The target is a DUF7265 domain-containing protein from Ermolyevavirinae: MAYQIFSSDKKGIGEIIELPISPEYAHCFAGVRYFDSNDAQIIPSAGSVNIMAKHLTNNNYDEVVNADLDATEAGAEAEWGGNVTAVKVTPSSLAGTDLATYQLVVVQNLS

The starting nanobody, numbered sequentially along its chain, is: EVQLVESGGGVVQPGGSLRLSCAASGFTISDPIMEWVRQAPGKGPEWVSSIIGSAFIKLYADSVKGRFTISRDNSKNTLYLQMNSLRPEDTALYYCARGDIDPPVYTPDDTDYSSQGTLVTVSS

The predicted pose of the binder on its target:
């Protein structure tokens, strides 16, 4: 298996996302997609999200590389290695015209 | 109607370069997961590279890292694979495929449409 992608349910812009993922020893990337009330993908006008990964070895959420993603920057991504069981996103001051929900996407590179 | 049409295959000597194109119609290429897959004679399909949605994540099989580059041109609705430093073991039928990101999990085997392919032959 070359890679897997895990996607959260869409959540309101003030809600924390916690997404369980299959624990594989892998290099992973995470990004966030943002949506208006019609589920169309948009770019927020302000705000950020903080991404943390829960490592199998210590069962704690720890910061990852580039953990604070600017919501106004399309294609921003965080990354980590090792065996991770869950990923958490904490939103901060997300704003935008008709911004309604956001979604965590995690790419687990197994190749 | 969804269609993917590859071009750019051919015969090239080792060390050479080719650029494969995959022209899409019936959908916008920037939204889904887009992939290159190859199948050498007498072997099963081998995942080569993916470009994942608006997140701009690009992934490569270890066998092609540093030599191949996946890209897309949204104005032409076309996916590309730039292949440099080609080796005889890169000889295969190359095809593009599409997938969609939906909860809960996606893998390369979950593509919902693929094309017929373009043949690349690397021989001295």
């Amino acid at each position: 298996m070359a890679y897997q992608i895990f996607s959260s349910d869409k959540k309101g812009i003030g809600e924390i996302i916690e997404l369980p993922i299959s624990p594989e020893y892998a290099h992973c990337f995470a990004g966030v997609r943002y949506f208006d009330s019609n589920d169309a993908q948009i770019i927020p006008s302000a705000g950020s999200v903080n991404i943390m990964a829960k490592h199998l070895t210590n069962n704690n959420y720890d910061e990852v590389v580039n953990a604070d993603l600017d919501a106004t920057e399309a294609g921003a991504e965080a990354e980590w290695g090792g065996n991770v069981t869950a990923v958490k996103v904490t939103p901060s001051s997300l704003a935008g015209t008709d911004l309604a929900t956001y979604q965590l996407v995690v790419v687990q590179n197994l190749s | 109607e969804v269609q993917l049409v590859e071009s750019g295959g051919g015969v090239v000597q080792p060390g050479g370069s080719l650029r494969l194109s995959c022209a899409a119609s019936g959908f916008t290429i920037s939204d889904p997961i887009m992939e290159w897959v190859r199948q050498a004679p007498g072997k099963g399909p081998e995942w080569v590279s993916s470009i994942i949605g608006s997140a701009f994540i690009k992934l490569y099989a270890d066998s092609v890292k540093g030599r191949f580059t996946i890209s897309r041109d949204n104005s032409k609705n076309t996916l590309y694979l730039q292949m440099n430093s080609l080796r005889p073991e890169d000889t295969a039928l190359y095809y593009c495929a599409r997938g969609d990101i939906d909860p809960p999990v996606y893998t390369p085997d979950d593509t919902d449409y693929s094309s017929q392919g373009t043949l690349v032959t690397v021989s001295s």

Every structure and binding outcome described here comes from computational prediction, not from measurement.

## Mutant 1: S50→R

Here's the deal with the S50→R mutant: it is predicted to bind the target far worse. The binder's S50, at the base of CDR2, hydrogen-bonds to target Y3 and packs against it. With arginine there, no reliable bound structure emerges. The long, charged side chain probably cannot fit where serine sits so close to the ring. The starting sequence remains the working design.

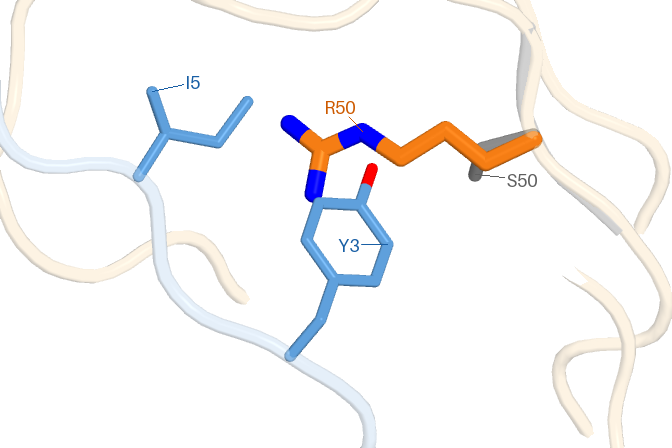
S50→R is overlaid on the earlier design's pose, with the old side chain in gray, the new one in orange, and target Y3 and I5 in blue. Dashes in these pictures mark polar contacts in a single prediction; the text goes by what most predictions agree on, which may be fewer bonds.

## Mutant 2: Y106→E

For Y106→E, the computed verdict is detrimental. In the binder's CDR3, Y106 lies against target Y3 and I5 and forms a backbone-to-backbone hydrogen bond with I5. The mutant cannot be placed on the target with confidence. Glutamate could in principle keep the backbone bond, so the likelier problem is trading a broad ring for a charge on a largely nonpolar surface. Y106 stays.

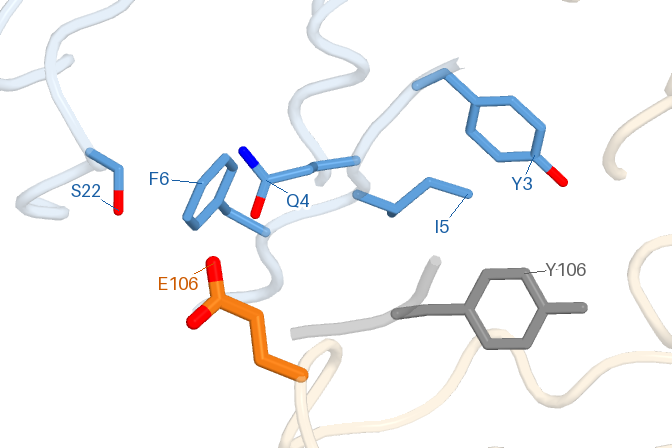
Y106→E is overlaid on the earlier pose beside target Y3, Q4, I5, F6 and S22.

## Mutant 3: I52→T

I52→T, applied to the working design, yields a much looser binder in the prediction. I52 in CDR2 nestles against target I5 and V107, two hydrophobic strand residues. Threonine is also branched, but it is shorter and carries a hydroxyl, so it presumably covers this patch poorly. The mutant's own contacts are too uncertain to read, and isoleucine is kept.

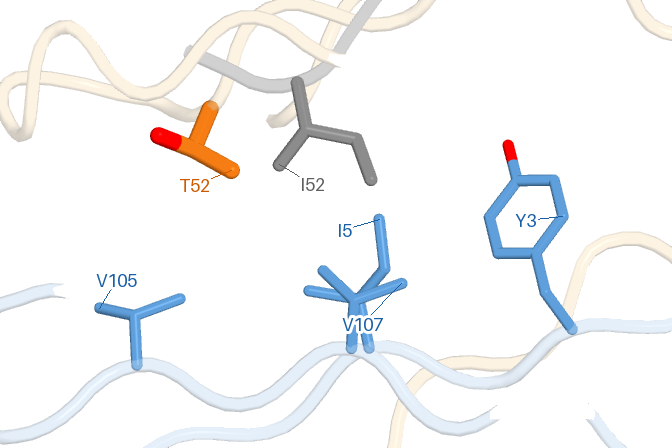
I52→T is shown with target Y3, I5, V105 and V107.

## Mutant 4: E35→M

Swap in E35→M and the nanobody ends up a weaker predicted binder. Its E35, just after CDR1, hydrogen-bonds to target Y3. A carboxylate is a good partner for a tyrosine hydroxyl and methionine is a poor one, which may be why the mutant finds no convincing position on the target. The edit is dropped.

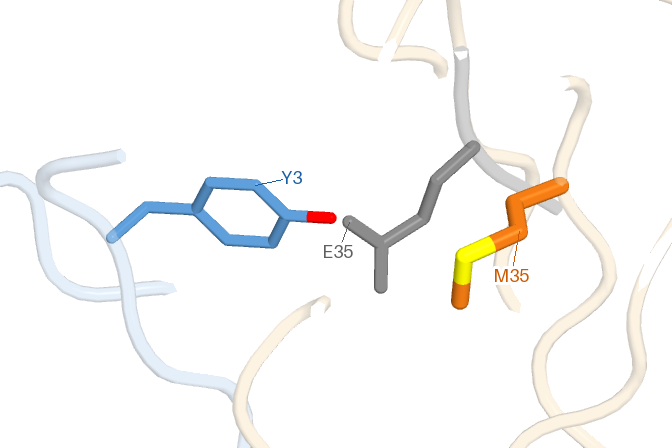
E35→M is shown beside target Y3.

## Mutant 5: P108→I

The story with P108→I is that it is expected to bind worse. P108 in CDR3 is yet another binder residue resting on target Y3, and replacing it leaves the complex poorly defined. Isoleucine is nonpolar too, so hydrophobicity alone seems insufficient. Proline's compact ring, or the bend it imposes on the loop, may be what matters, and it stays.

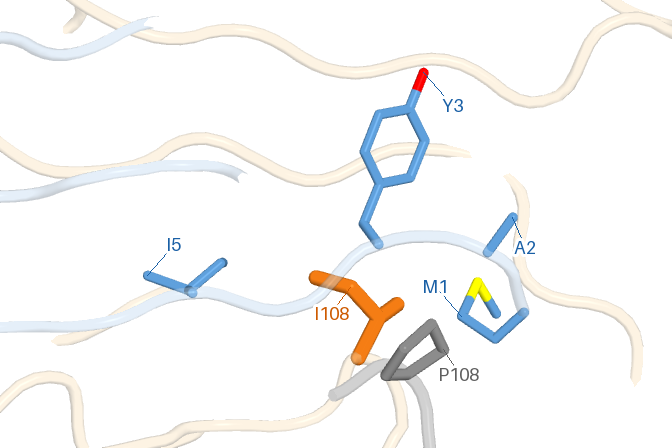
P108→I is shown with target M1, A2, Y3 and I5.

## Mutant 6: L59→D

On L59→D, the predicted verdict is strongly detrimental. The binder's L59, on the strand leaving CDR2, packs against target Y3 and V107. Aspartate gives no dependable bound structure. It probably both removes that packing and brings a charge to a place where shedding water is costly. The working design keeps leucine.

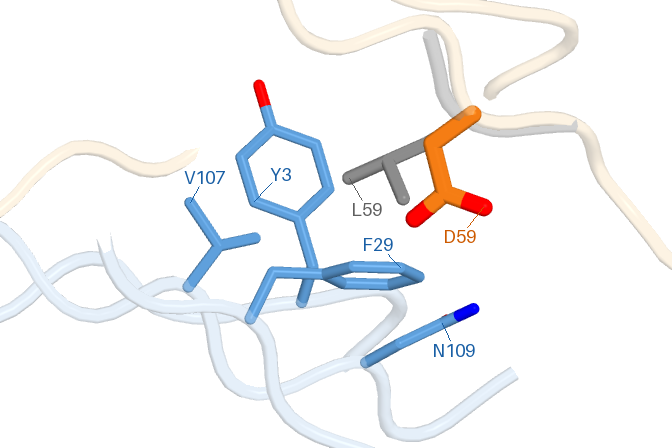
L59→D is overlaid on the earlier pose with target Y3, F29, V107 and N109.

## Mutant 7: A55→Y and P108→L

A55→Y and P108→L, applied together, yield a looser modelled binder. Beforehand, A55 in CDR2 only grazes target G75 and E77, while the binder's P108 rests on target Y3. Afterward, the binding arrangement is uncertain. Losing the proline could be enough, as P108→I suggests, so the pair says little about tyrosine at position 55. Neither edit is kept.

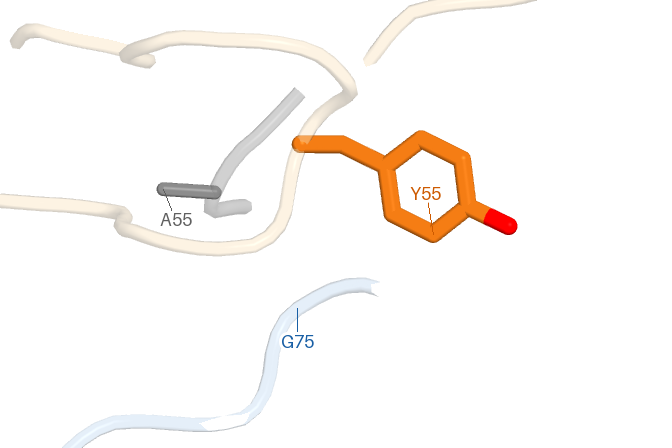
A55→Y is overlaid on the earlier pose near target G75.

## Mutant 8: P108→W

Put in P108→W and predicted binding ends up weaker. Tryptophan offers much more surface than proline, yet no trustworthy contact replaces the old one with target Y3. Three larger hydrophobic residues have now appeared here in poorer mutants, two of them as single edits. This suggests that the position depends on proline's shape, which the working design retains.

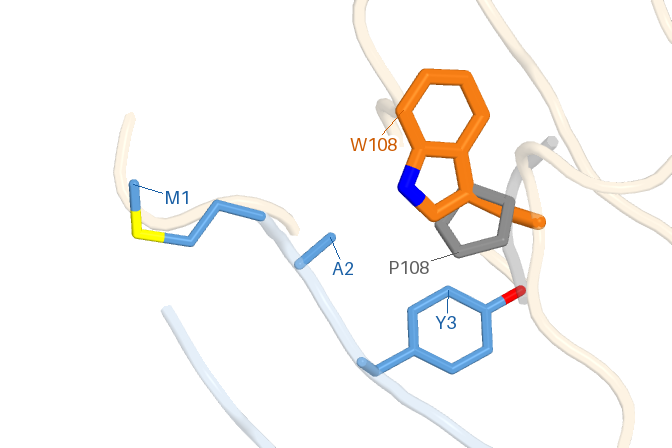
P108→W is shown with target M1, A2 and Y3.

## Mutant 9: P104→F and Y106→H

Here's how P104→F with Y106→H fares: it is predicted to bind far worse. Both original CDR3 residues pair their backbones with one target strand, P104 at S7 and Y106 at I5. The mutant has no well-defined placement. Phenylalanine might disturb the pairing, and the smaller, more polar histidine might cover target Y3 and I5 less well. Their effects cannot be separated, and both are dropped.

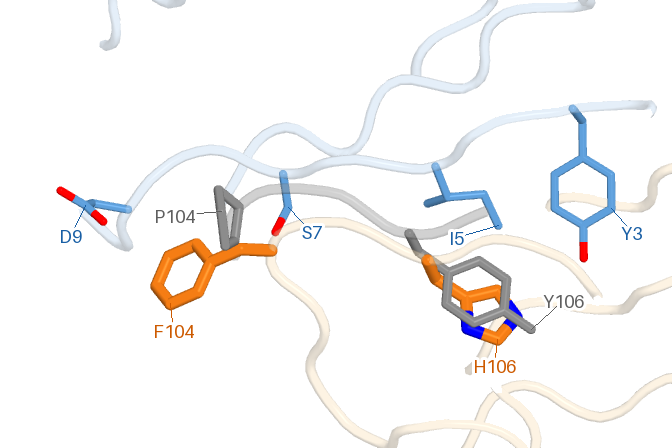
P104→F and Y106→H are shown with target Y3, I5, S7 and D9.

## Mutant 10: D31→N and A55→F

For D31→N with A55→F, the computed verdict is strongly beneficial. Where the binder's A55 only brushes target G75 and E77, F55 packs against target G31, V32, R33 and V105. In CDR1, D31 has no consistent contact, while N31 lightly touches target Q41. Elsewhere, binder I57 gains packing with target E77, binder L59 loses target V107, and binder T107 loses target Q4.

An aromatic ring filling unused space is a plausible explanation, but removing the negative charge at position 31 may also help, and neither edit is tested alone. Both enter the working design.

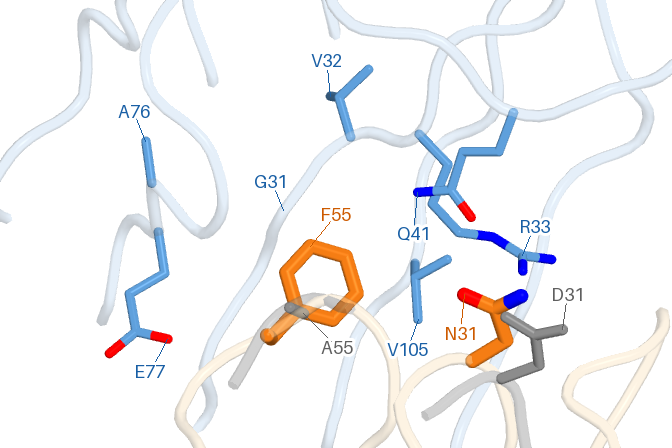
D31→N and A55→F are shown with target G31, V32, R33, Q41, A76, E77 and V105.

## Mutant 11: P104→G

P104→G, applied to this new working design, yields a tighter predicted binder. Glycine keeps proline's backbone hydrogen bond with target S7, and the gains appear elsewhere: binder P103 now packs against target S8 and D9, and binder I52 recovers its contact with target V107. A more flexible backbone may let CDR3 settle more closely along the target. The edit is carried forward.

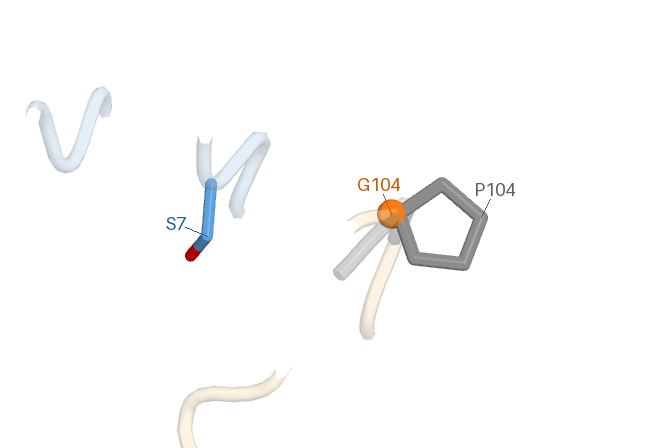
P104→G is shown beside target S7.

## Mutant 12: L59→H and G104→Y

Swap in L59→H and G104→Y and the nanobody is expected to end up a far weaker binder. In the working design, L59 lies against target Y3 and N109, and G104 bonds to the backbone of target S7. The mutant yields no credible complex. Histidine may be too polar for leucine's place, and tyrosine may crowd or stiffen the loop. Either or both could be responsible, and neither is kept.

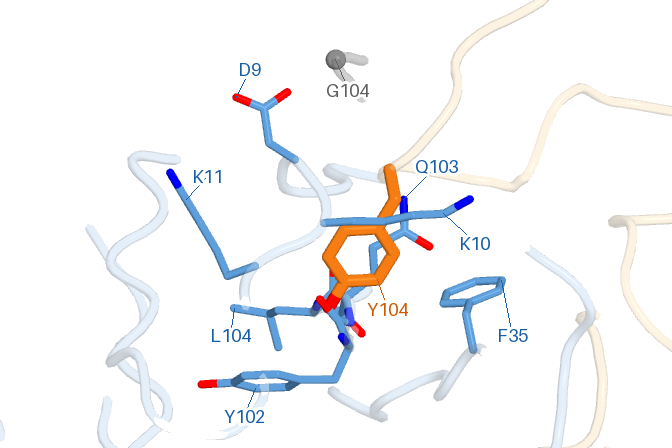
G104→Y is overlaid on the earlier pose with target D9, K10, K11, F35, Y102, Q103 and L104.

## Mutant 13: I101→V

The upshot of I101→V is that it is predicted to bind far worse. I101 in CDR3 packs against target R33 and V105 and makes a backbone hydrogen bond to R33. Valine rests on target I5 instead, while binder T107 regains target Q4 and binder L59 loses target N109. Removing a single carbon looks conservative, but isoleucine's extra reach may be what anchors this part of the loop. I101 stays.

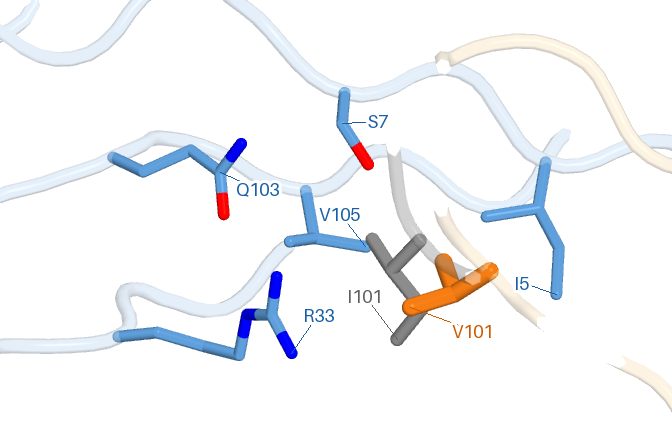
I101→V is shown with target I5, S7, R33, Q103 and V105.

## Mutant 14: P103→Y

The modelled verdict on P103→Y is detrimental. The binder's P103 sits against the target loop residues S8 and D9, whereas tyrosine finds no lasting contact. The backbone hydrogen bond from binder I101 to target R33 also disappears, suggesting that proline helps shape the neighboring stretch of CDR3. The edit is set aside.

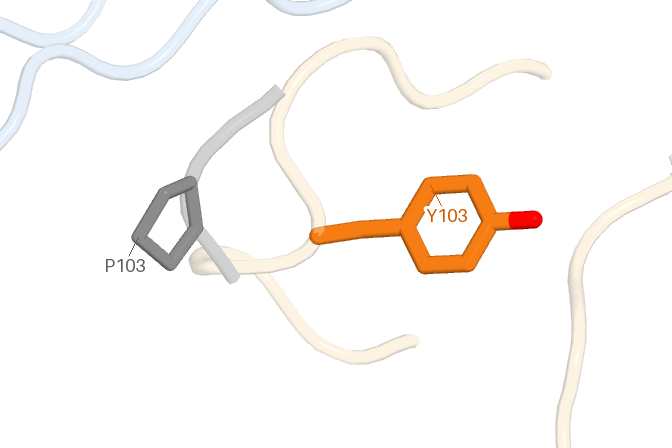
P103→Y is shown with the old binder overlaid on the new pose and no target residue near enough to draw.

## Mutant 15: P103→Q

P103→Q, applied to the working design, yields a looser predicted binder. Like tyrosine, glutamine gives up the packing with target S8 and D9, and binder I101 loses its bond to target R33. New polar contacts do form: the I101 backbone bonds to target S7, and binder D102 makes a salt bridge with target R33 and a hydrogen bond to target Q103. These apparently do not make up for the fit that proline supports, so P103 remains.

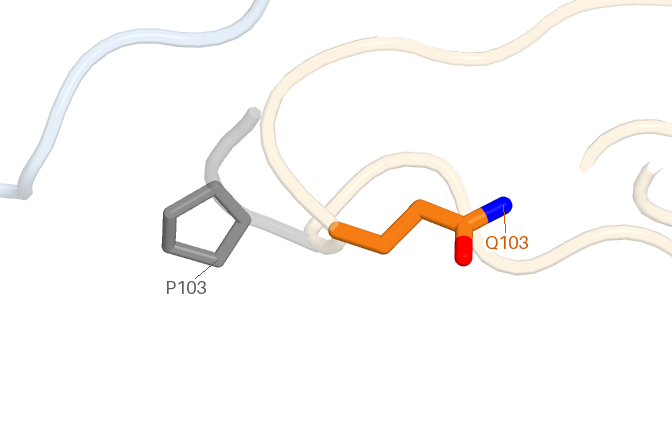
P103→Q is shown with the old binder overlaid on the new pose, without any target residue in drawing range.

## Mutant 16: F56→R

Swap in F56→R and the nanobody ends up a stronger predicted binder. F56 in CDR2 packs against target G75, in a loop that also carries the acidic E73 and E77. Arginine forms a salt bridge with E73 and a backbone hydrogen bond to E77, so a positive side chain probably suits this loop better than a nonpolar ring does.

Binder I57 also exchanges its packing against target E77 for a backbone hydrogen bond, and binder K65 bonds to the backbone of target S111, although binder F55 loses its packing with target R33. The edit joins the working design.

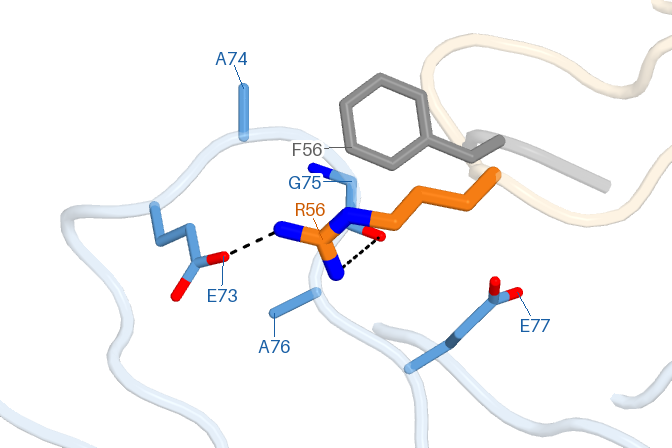
F56→R is shown with target E73, A74, G75, A76 and E77.

## What this target wants from a binder

The best design overall carries D31→N, A55→F, F56→R and P104→G. It is predicted to bind far better than the start, with a confidently modelled interface.

Its sequence is: EVQLVESGGGVVQPGGSLRLSCAASGFTISNPIMEWVRQAPGKGPEWVSSIIGSFRIKLYADSVKGRFTISRDNSKNTLYLQMNSLRPEDTALYYCARGDIDPGVYTPDDTDYSSQGTLVTVSS

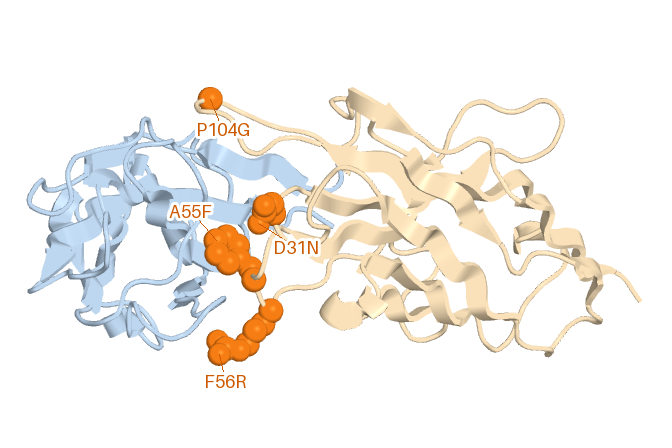
The whole final complex shows the target in pale blue and the binder in pale orange, with side chains that differ from the start as orange spheres.

The predictions favor a close fit around target Y3, I5 and V107. On the binder, that means hydrogen-bonding partners for the tyrosine at E35 and the small S50, hydrophobic side chains at I52 and L59, an aromatic ring at Y106 and proline at 108. Binder I33 and W47 also pack here, though neither is varied.

Along CDR3, they favor backbone pairing with target I5 and S7, supported by isoleucine at binder position 101, proline at 103 and glycine at 104. In CDR2, they favor arginine at 56 facing the target's acidic loop, and phenylalanine at 55 against target G31, G75 and V105, with the caveat that F55 is only tested together with the binder's N31.

The predictions disfavor charged or polar replacements in the nonpolar patch, a long side chain at binder position 50, a nonpolar one at 35, a shorter one at 101, and the loss of proline at 103 or 108. Aromatic residues at 104 are also suspect, although they appear only alongside other edits.